# Designing a nanobody against sigma-70

A protein surface that mixes greasy and charged groups sets a binder two tasks: covering the hydrocarbon closely, and finding partners for any polar group it takes out of water. The site here, formed by helices and loops with aromatic, aliphatic and charged residues, is such a surface. It belongs to RNA polymerase subunit sigma-70 from the Terrabacteria group, and the sequence may represent a single domain. Nothing here is measured: every structure and every effect on binding comes from prediction.

Target sequence: MTYDDVLLLLEAPGLALRDLAAATERYERAFTRVAGGAIRYDKENVQGGGGDPDMPLIMVAQRSIELDEAQRAYTVAVEAAEHAIGILPDWRKQFVLASRYVDTPALTWPQIAEALGLSLRQTYRMKNNAINDICKMTDGRVLAAVS

Starting nanobody: QVQLVESGGGLVQAGGSLRLSCAASGNVNHVPSMGWYRQTPGSQRELVATIGRFARRSAGNTNYVDSVKGRFTISGDNAKNTVYLQMSSLKPEDTAVYYCNLRGYDAGASEFQDYWGQGTQVTVSS

Here is the predicted structure of the unmutated complex.
């Protein structure tokens, strides 16, 4: 894998988590409308098919499918990133990449530097070295999802 | 705070097997590793095995002291926040109190913390 391939793999959990949060919020809004009684089923408003009593429940079901898809995508992204990180022998390199790209909430680079007793520059160097190590160890190989 | 509870110790004859378990509870964010140590009276705690956080999902980043290589296996179960030590071909020399260790970053204190279980006795009779 190239450096950029590894970086994309590492960044995928954060992007998928953002998508999962959005899908969760959309589901919760749709569910709240049904559960809170905000939906009007028997009212004077009949234009535009507003008389369909099943539309709010259909929306909840649709949002639930989207939520499940977002959860699966997040799980896959995390598993792929963790597999790549897990091949590293150096626990500091594992900590740098996992704390930045996989764990929630993500640590900032200054927080990671403080945790390891390193300068910010040394921390970025350790990140780059960790990514380069993954590149070397996966050269000519395709990373598989962990079990 | 993090709490560790060991189980699975006991008395076993030489050549026998035991499986130790360590369940972690509490706030376990940013955990780089877990491990097993052992101690006999009058001695310091000795590292037995460590497992990197990601190897708990699969075979991977594990380390063993030479005296247990090939006999002991450390593994993990992320769903239960649990690590295991499978001990086989036990010898009287393996008799000790076994301690679970979790090393984690505490963002509030801005430092790594080592957390220890209460210990579980393993006794191997001849």
């Amino acid at each position: 894998m190239t450096y950029d391939d590894v970086l994309l793999l590492l960044e995928a959990p954060g992007l998928a988590l953002r998508d999962l949060a959005a899908a969760t919020e959309r589901y919760e809004r749709a569910f709240t409308r049904v559960a809170g009684g905000a939906i009007r089923y028997d009212k004077e408003n009949v234009q535009g098919g507003g008389g369909d009593p099943d539309m709010p429940l259909i929306m909840v079901a649709q949002r639930s499918i989207e939520l499940d898809e977002a959860q699966r995508a997040y799980t896959v992204a995390v598993e792929a990133a963790e597999h790549a990180i897990g091949i590293l022998p150096d626990w500091r390199k594992q900590f740098v990449l996992a704390s930045r790209y996989v764990d929630t909430p993500a640590l900032t680079w200054p927080q990671i530097a403080e945790a390891l007793g390193l300068s910010l520059r040394q921390t970025y160097r350790m990140k780059n070295n960790a990514i380069n190590d993954i590149c070397k160890m996966t050269d000519g190989r395709v990373l598989a999802a962990v079990s | 705070q993090v709490q560790l509870v060991e189980s699975g110790g006991g008395l076993v004859q030489a050549g026998g097997s035991l499986r130790l378990s360590c369940a972690a509870s509490g706030n376990v964010n940013h955990v780089p590793s877990m491990g097993w140590y052992r101690q006999t009276p009058g001695s310091q705690r000795e590292l037995v095995a460590t497992i990197g956080r990601f190897a708990r999902r699969s075979a991977g980043n594990t380390n063993y002291v030479d005296s247990v290589k090939g006999r002991f296996t450390i593994s993990g179960d992320n769903a239960k926040n649990t690590v295991y030590l499978q001990m086989s071909s036990l010898k009287p020399e393996d008799t000790a109190v076994y301690y679970c260790n979790l090393r984690g970053y505490d963002a509030g204190a801005s430092e790594f913390q080592d957390y220890w279980g209460q210990g579980t006795q393993v006794t191997v009779s001849s």

Residues are numbered sequentially along each chain, not by an antibody scheme. Changes are always to the binder, and each mutant is built on the baseline, the best design so far. The first baseline is the starting nanobody, which has no reliable predicted placement on the target.

## 1. H30->T, Y105->G, F112->T

When H30->T in CDR1 and Y105->G and F112->T in CDR3 are introduced, predicted binding declines. Neither mutant nor baseline docks convincingly, so contacts cannot explain the difference. All three changes remove rings, which may leave less surface for packing. The baseline stands.

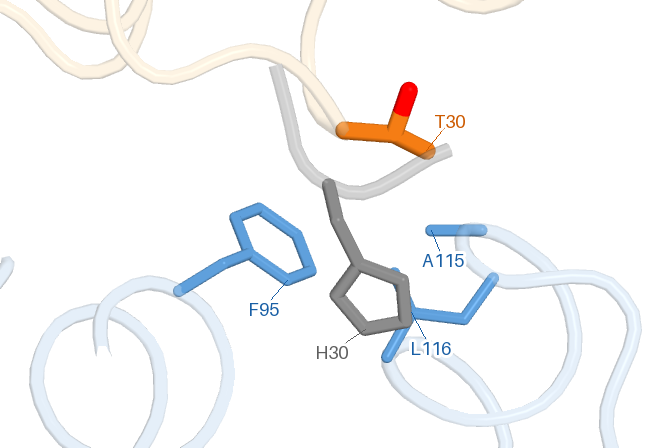
H30->T near target F95, A115 and L116, with the old binder laid onto the new pose; in close-ups the old side chain is gray, the new one orange and target residues blue. Throughout, dashed lines are the polar contacts of just the one model drawn; some don't hold up in repeat predictions, and the text doesn't count them.

## 2. P32->L

P32->L in CDR1 appears highly beneficial to predicted binding. Where the proline design has no settled pose, the leucine rests against target W91 and F95. A branched hydrocarbon suits these aromatic faces, and removing proline may also let the loop take a more suitable shape. This mutant becomes the baseline.

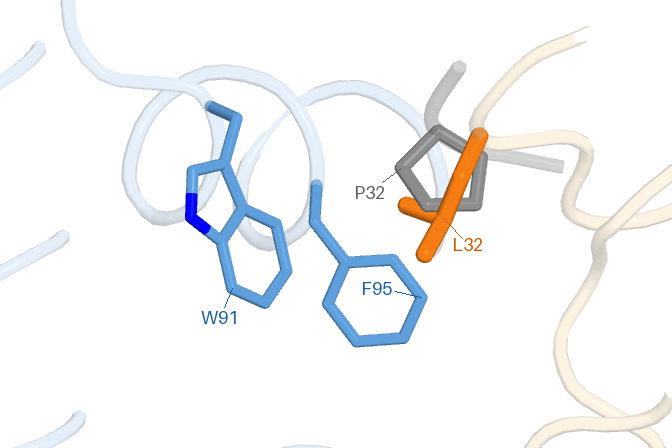
P32->L with target W91 and F95.

## 3. R53->K

Consider R53->K in CDR2. Relative to the baseline, predicted affinity is sharply lowered. The arginine forms salt bridges with target E82 and D103, whereas lysine reaches only D103. Positive charge alone is evidently not enough, perhaps because arginine's broad guanidinium group offers more reach and more hydrogen-bonding directions. R53 stays.

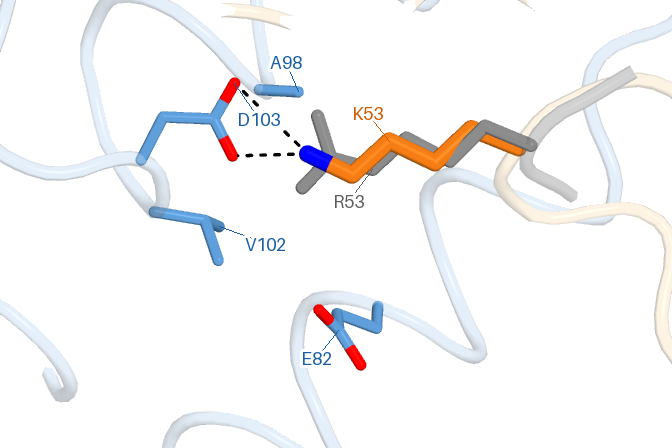
R53->K with target E82, A98, V102 and D103.

## 4. R53->G, S58->G

With R53->G and S58->G in CDR2, the modelled association seems to deteriorate badly. The salt bridges of binder R53 disappear, as does the light touch of S58 on target G86. The binder shifts and its R56 pairs with target D103 instead, but its H30 loses a hydrogen bond to D103 and its F54 leaves target I85 and G86. Losing arginine is the likelier cause, given mutant 3, although the paired changes cannot be separated. Neither is kept.

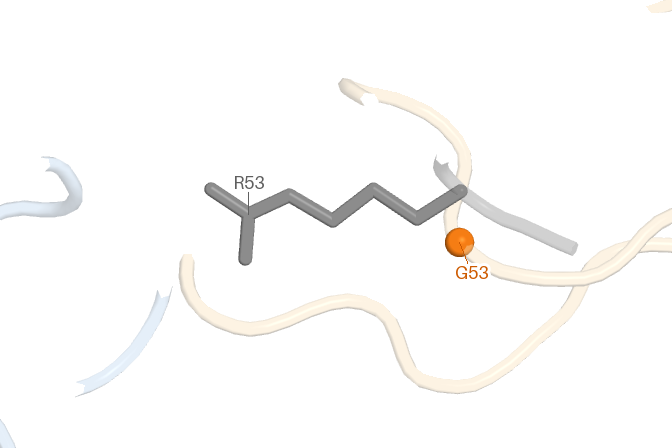
R53->G, with the old binder laid onto the new pose and no target residue near enough to draw.

## 5. S58->D, F112->Y

With S58->D in CDR2 and F112->Y in CDR3, the predicted hold on the target loosens greatly. In the baseline, S58 grazes target G86 and F112 packs against target F95 and A115; the mutant has no dependable pose. A new hydroxyl may sit poorly in that nonpolar contact, or the aspartate may be unwelcome on a site bearing acids of its own. Both are dropped.

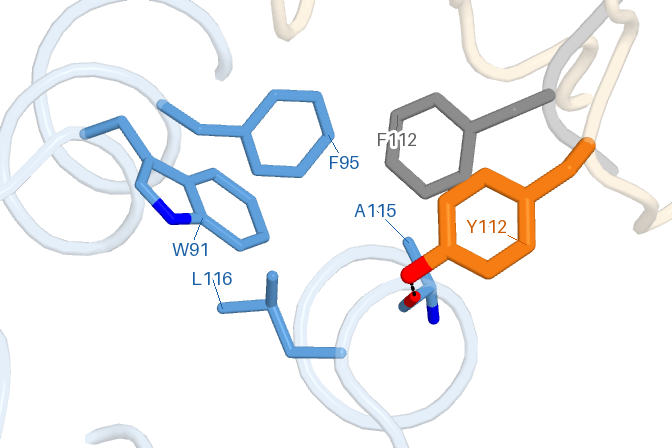
F112->Y with target W91, F95, A115 and L116.

## 6. F54->L

When F54->L is introduced into CDR2, predicted binding declines steeply. The phenylalanine lies across target E82, I85, G86, Q94 and A98, while leucine retains only E82 and I85. Both are hydrophobic, so shape probably matters: a flat ring spans a patch that the smaller, branched side chain cannot cover. F54 stays.

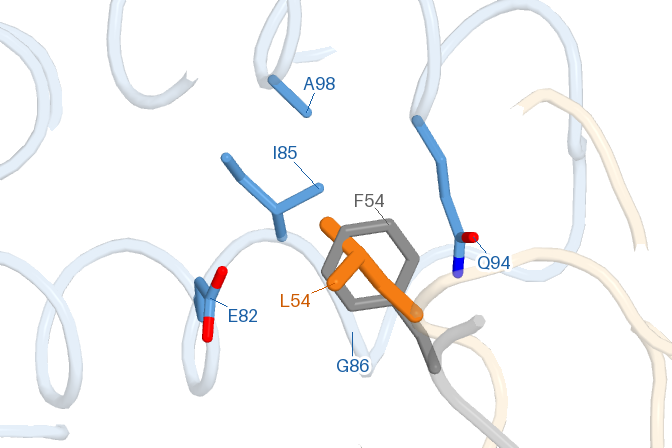
F54->L with target E82, I85, G86, Q94 and A98.

## 7. H30->Y, R57->D

H30->Y in CDR1 with R57->D in CDR2 appears beneficial to predicted binding. Like the histidine, tyrosine packs against target S99, D103 and L107 and hydrogen-bonds to the backbone of target P105, though the hydrogen bonds to D103 are lost. Binder R57 lies against target E82, H83 and G86, whereas the aspartate makes no lasting contact.

The contacts shrink, so they do not explain the gain. The larger ring may fit more snugly, but neither change is tested alone. Both enter the baseline.

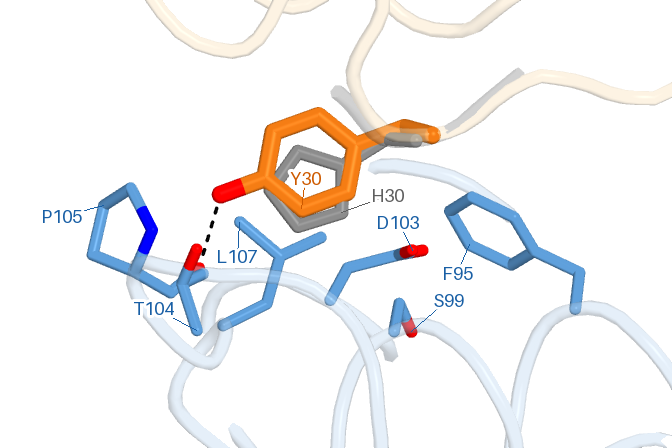
H30->Y with target F95, S99, D103, T104, P105 and L107.

## 8. Y105->L

Consider Y105->L in CDR3. Predicted affinity is far lower than in the baseline. The tyrosine packs against target F95, L107 and A115, but leucine only brushes target L107 and Q111, and the pose moves. Binder Y30 leaves target S99, and binder N29 and Y30 lose their hydrogen bonds to the backbone of target T104 and P105, respectively.

New contacts do not compensate: binder Y30 hydrogen-bonds to target D103, binder L32 meets target A115, and binder F54 meets target F95. The ring at binder position 105 seems to help seat the whole nanobody, and it is retained.

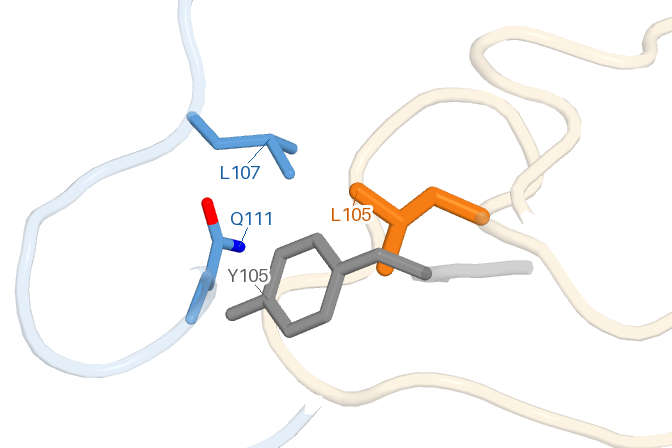
Y105->L near target L107 and Q111, with the old binder laid onto the new pose.

## 9. V28->L, L32->Y, A107->P

With V28->L and L32->Y in CDR1 and A107->P in CDR3, the modelled association seems to improve. Binder L28 just reaches target D103, which valine does not. Y32 keeps the leucine's contacts with target W91 and F95 and adds R92. Binder P107 packs against target L107, which alanine only skims.

Elsewhere, binder N29 settles against target D103, and binder S33 and T50 against target W91. Binder F112 leaves W91, and binder R53 loses its salt bridge to target E82, so that bridge is not indispensable. Broader packing plausibly outweighs these losses, though no single change can take the credit. All three join the baseline.

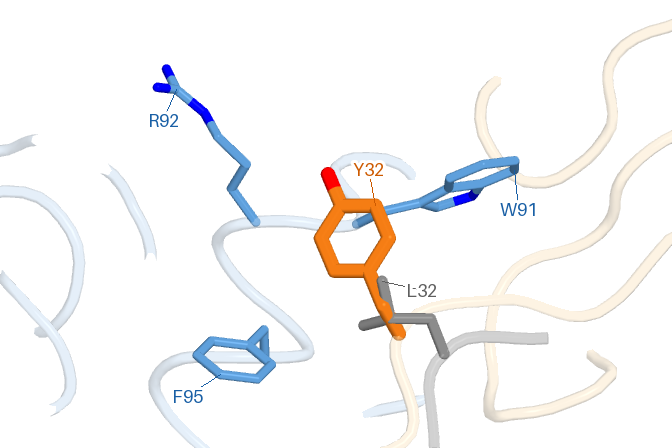
L32->Y with target W91, R92 and F95.

## 10. L28->D, S33->D

With L28->D and S33->D in CDR1, the predicted hold loosens markedly. Position 28 loses its slight contact with target D103, and position 33 its packing on target W91. Binder Y32 also leaves target R92 and F95, and binder T50 leaves W91. Binder R53 regains target E82 and binder F112 regains W91, without rescuing the mutant. Carboxylates are probably poor neighbours for an acid and an indole ring. The baseline is unchanged.

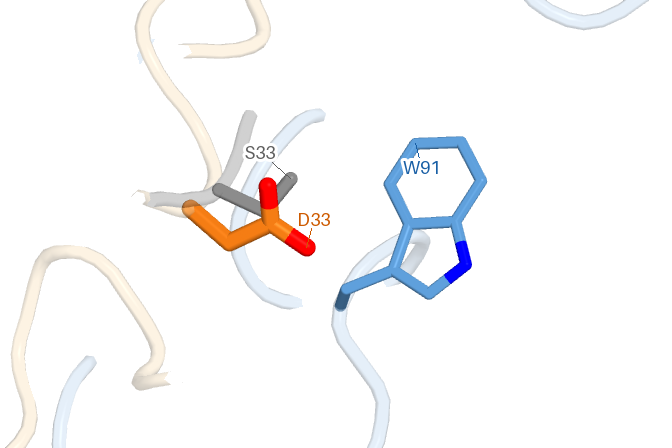
S33->D with target W91.

## 11. Y30->L, Y105->I

When Y30->L in CDR1 and Y105->I in CDR3 are introduced, predicted binding falls heavily, and no trustworthy pose remains. In the baseline, Y30 packs and hydrogen-bonds along the target's S99 to L107 stretch, and Y105 covers target F95, L107 and A115. Aliphatic side chains presumably cannot match these rings. That agrees with mutant 8, but leaves the share due to position 30 unknown. Both tyrosines stay.

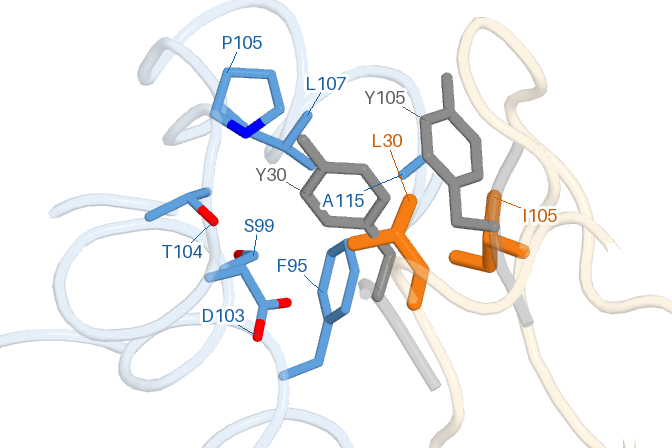
Y30->L and Y105->I with target F95, S99, D103, T104, P105, L107 and A115.

## 12. S33->N, S58->G, F112->W

The combination of S33->N in CDR1, S58->G in CDR2 and F112->W in CDR3 appears strongly detrimental to predicted binding. Position 33 lets go of target W91, and position 58 loses a marginal contact with target P89. Where phenylalanine packs on target F95 and A115, tryptophan packs on W91 and F95 and hydrogen-bonds to the A115 backbone. Binder S110 gains a hydrogen bond to target E114.

As in mutant 10, however, binder Y32 leaves target R92 and F95, and binder T50 leaves W91. Both mutants replace S33, which suggests, without proving, that serine supports this packing. Nothing is carried forward.

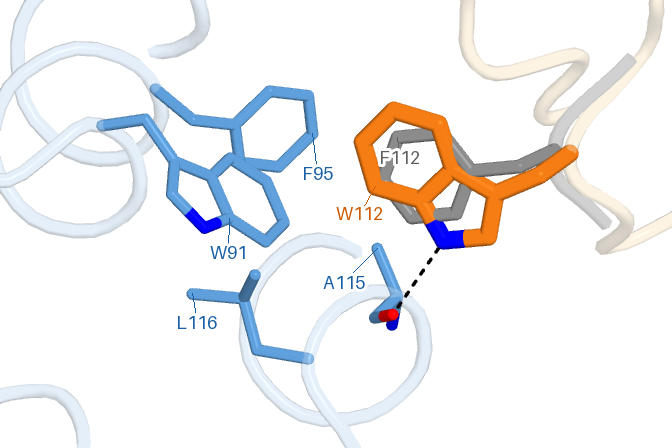
F112->W with target W91, F95, A115 and L116.

## 13. Y32->F, F54->L, P107->H

Consider Y32->F, F54->L and P107->H, one in each CDR. Predicted affinity drops substantially, and the binder can no longer be placed with confidence. Baseline Y32 contacts target W91, R92 and F95; F54 contacts target E82, I85, G86 and A98; and P107 contacts target L107. F54->L is already damaging alone in mutant 6, so little can be concluded about the other two changes. None is kept.

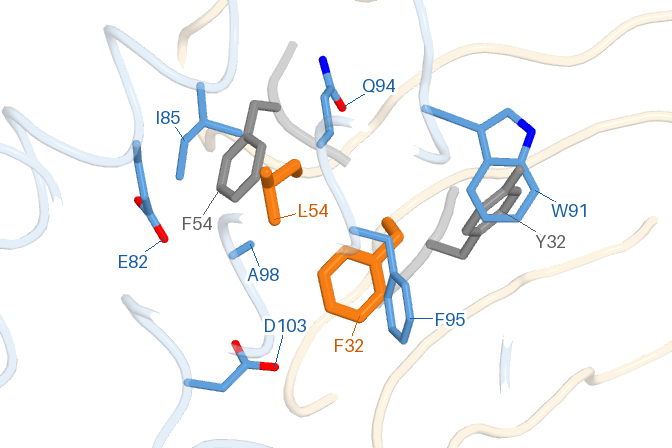
F54->L and Y32->F with target E82, I85, W91, Q94, F95, A98 and D103.

## 14. S58->A

With S58->A in CDR2, the modelled association seems to hold about level. The serine only grazes target P89 and the alanine has no stable contact, so the hydroxyl probably contributes little at this edge of the interface. The baseline keeps S58.

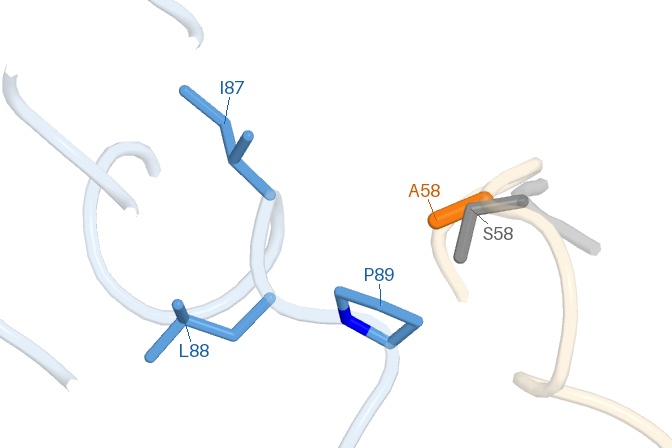
S58->A with target I87, L88 and P89.

## 15. L28->W, S33->Y, I51->V

With L28->W and S33->Y in CDR1 and I51->V in CDR2, the predicted hold loosens considerably. Tryptophan touches target D103 as lightly as leucine does, tyrosine packs on target W91 as serine does, and valine loses isoleucine's faint contact with W91. These small differences do not account for so large a decline, though the added bulk may strain CDR1. The changes are discarded.

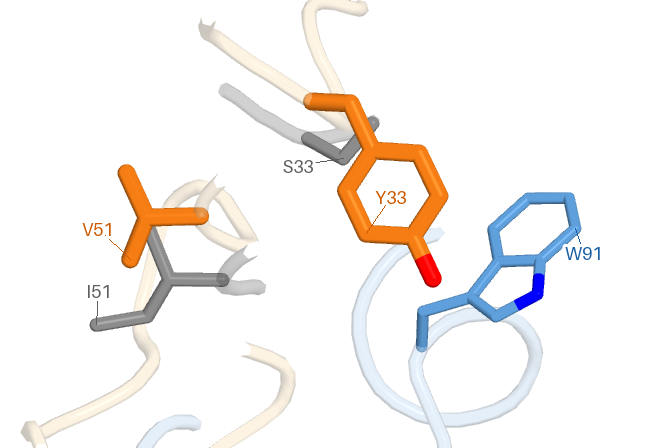
S33->Y and I51->V with target W91.

## What the target wants

The best design overall is mutant 9, which differs from the start by V28->L, H30->Y, P32->Y, R57->D and A107->P. Its predicted binding is far better than the starting nanobody's, and its interface is modelled with confidence.

Final nanobody: QVQLVESGGGLVQAGGSLRLSCAASGNLNYVYSMGWYRQTPGSQRELVATIGRFARDSAGNTNYVDSVKGRFTISGDNAKNTVYLQMSSLKPEDTAVYYCNLRGYDPGASEFQDYWGQGTQVTVSS

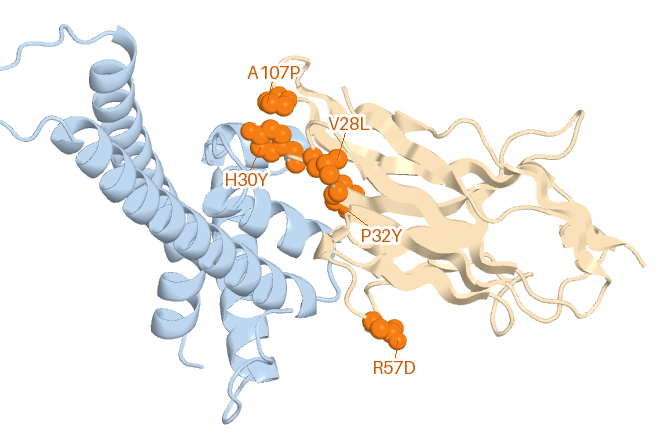
The final complex, with the target pale blue, the binder pale orange and side chains that differ from the start as orange spheres.

The predictions favor generous coverage of target W91 and F95. Binder position 32 needs a sizeable side chain that packs on both, such as leucine or tyrosine. Binder S33 and T50 lie against W91, and framework N61 hydrogen-bonds to it. From CDR3, the rings of Y105 and F112 cover target F95 and A115, while Y105 and P107 meet target L107.

Around target D103, the predictions favor arginine at binder position 53 for the salt bridge, with binder N29 and Y30 hydrogen-bonding to the backbone of target T104 and P105. Position 54 calls for a flat ring across target E82, I85, G86 and A98, with binder R56 also resting on G86. Position 58 accepts serine or alanine.

The clearest changes to avoid, each tested alone, are lysine at 53 and leucine at 54 or 105. Replacing S33, F112 or L28 also goes with weaker predicted binding, but only in combined mutants. Extra bulk or an added hydrogen bond is no assurance of a gain, especially when packing on target W91 and F95 is disturbed.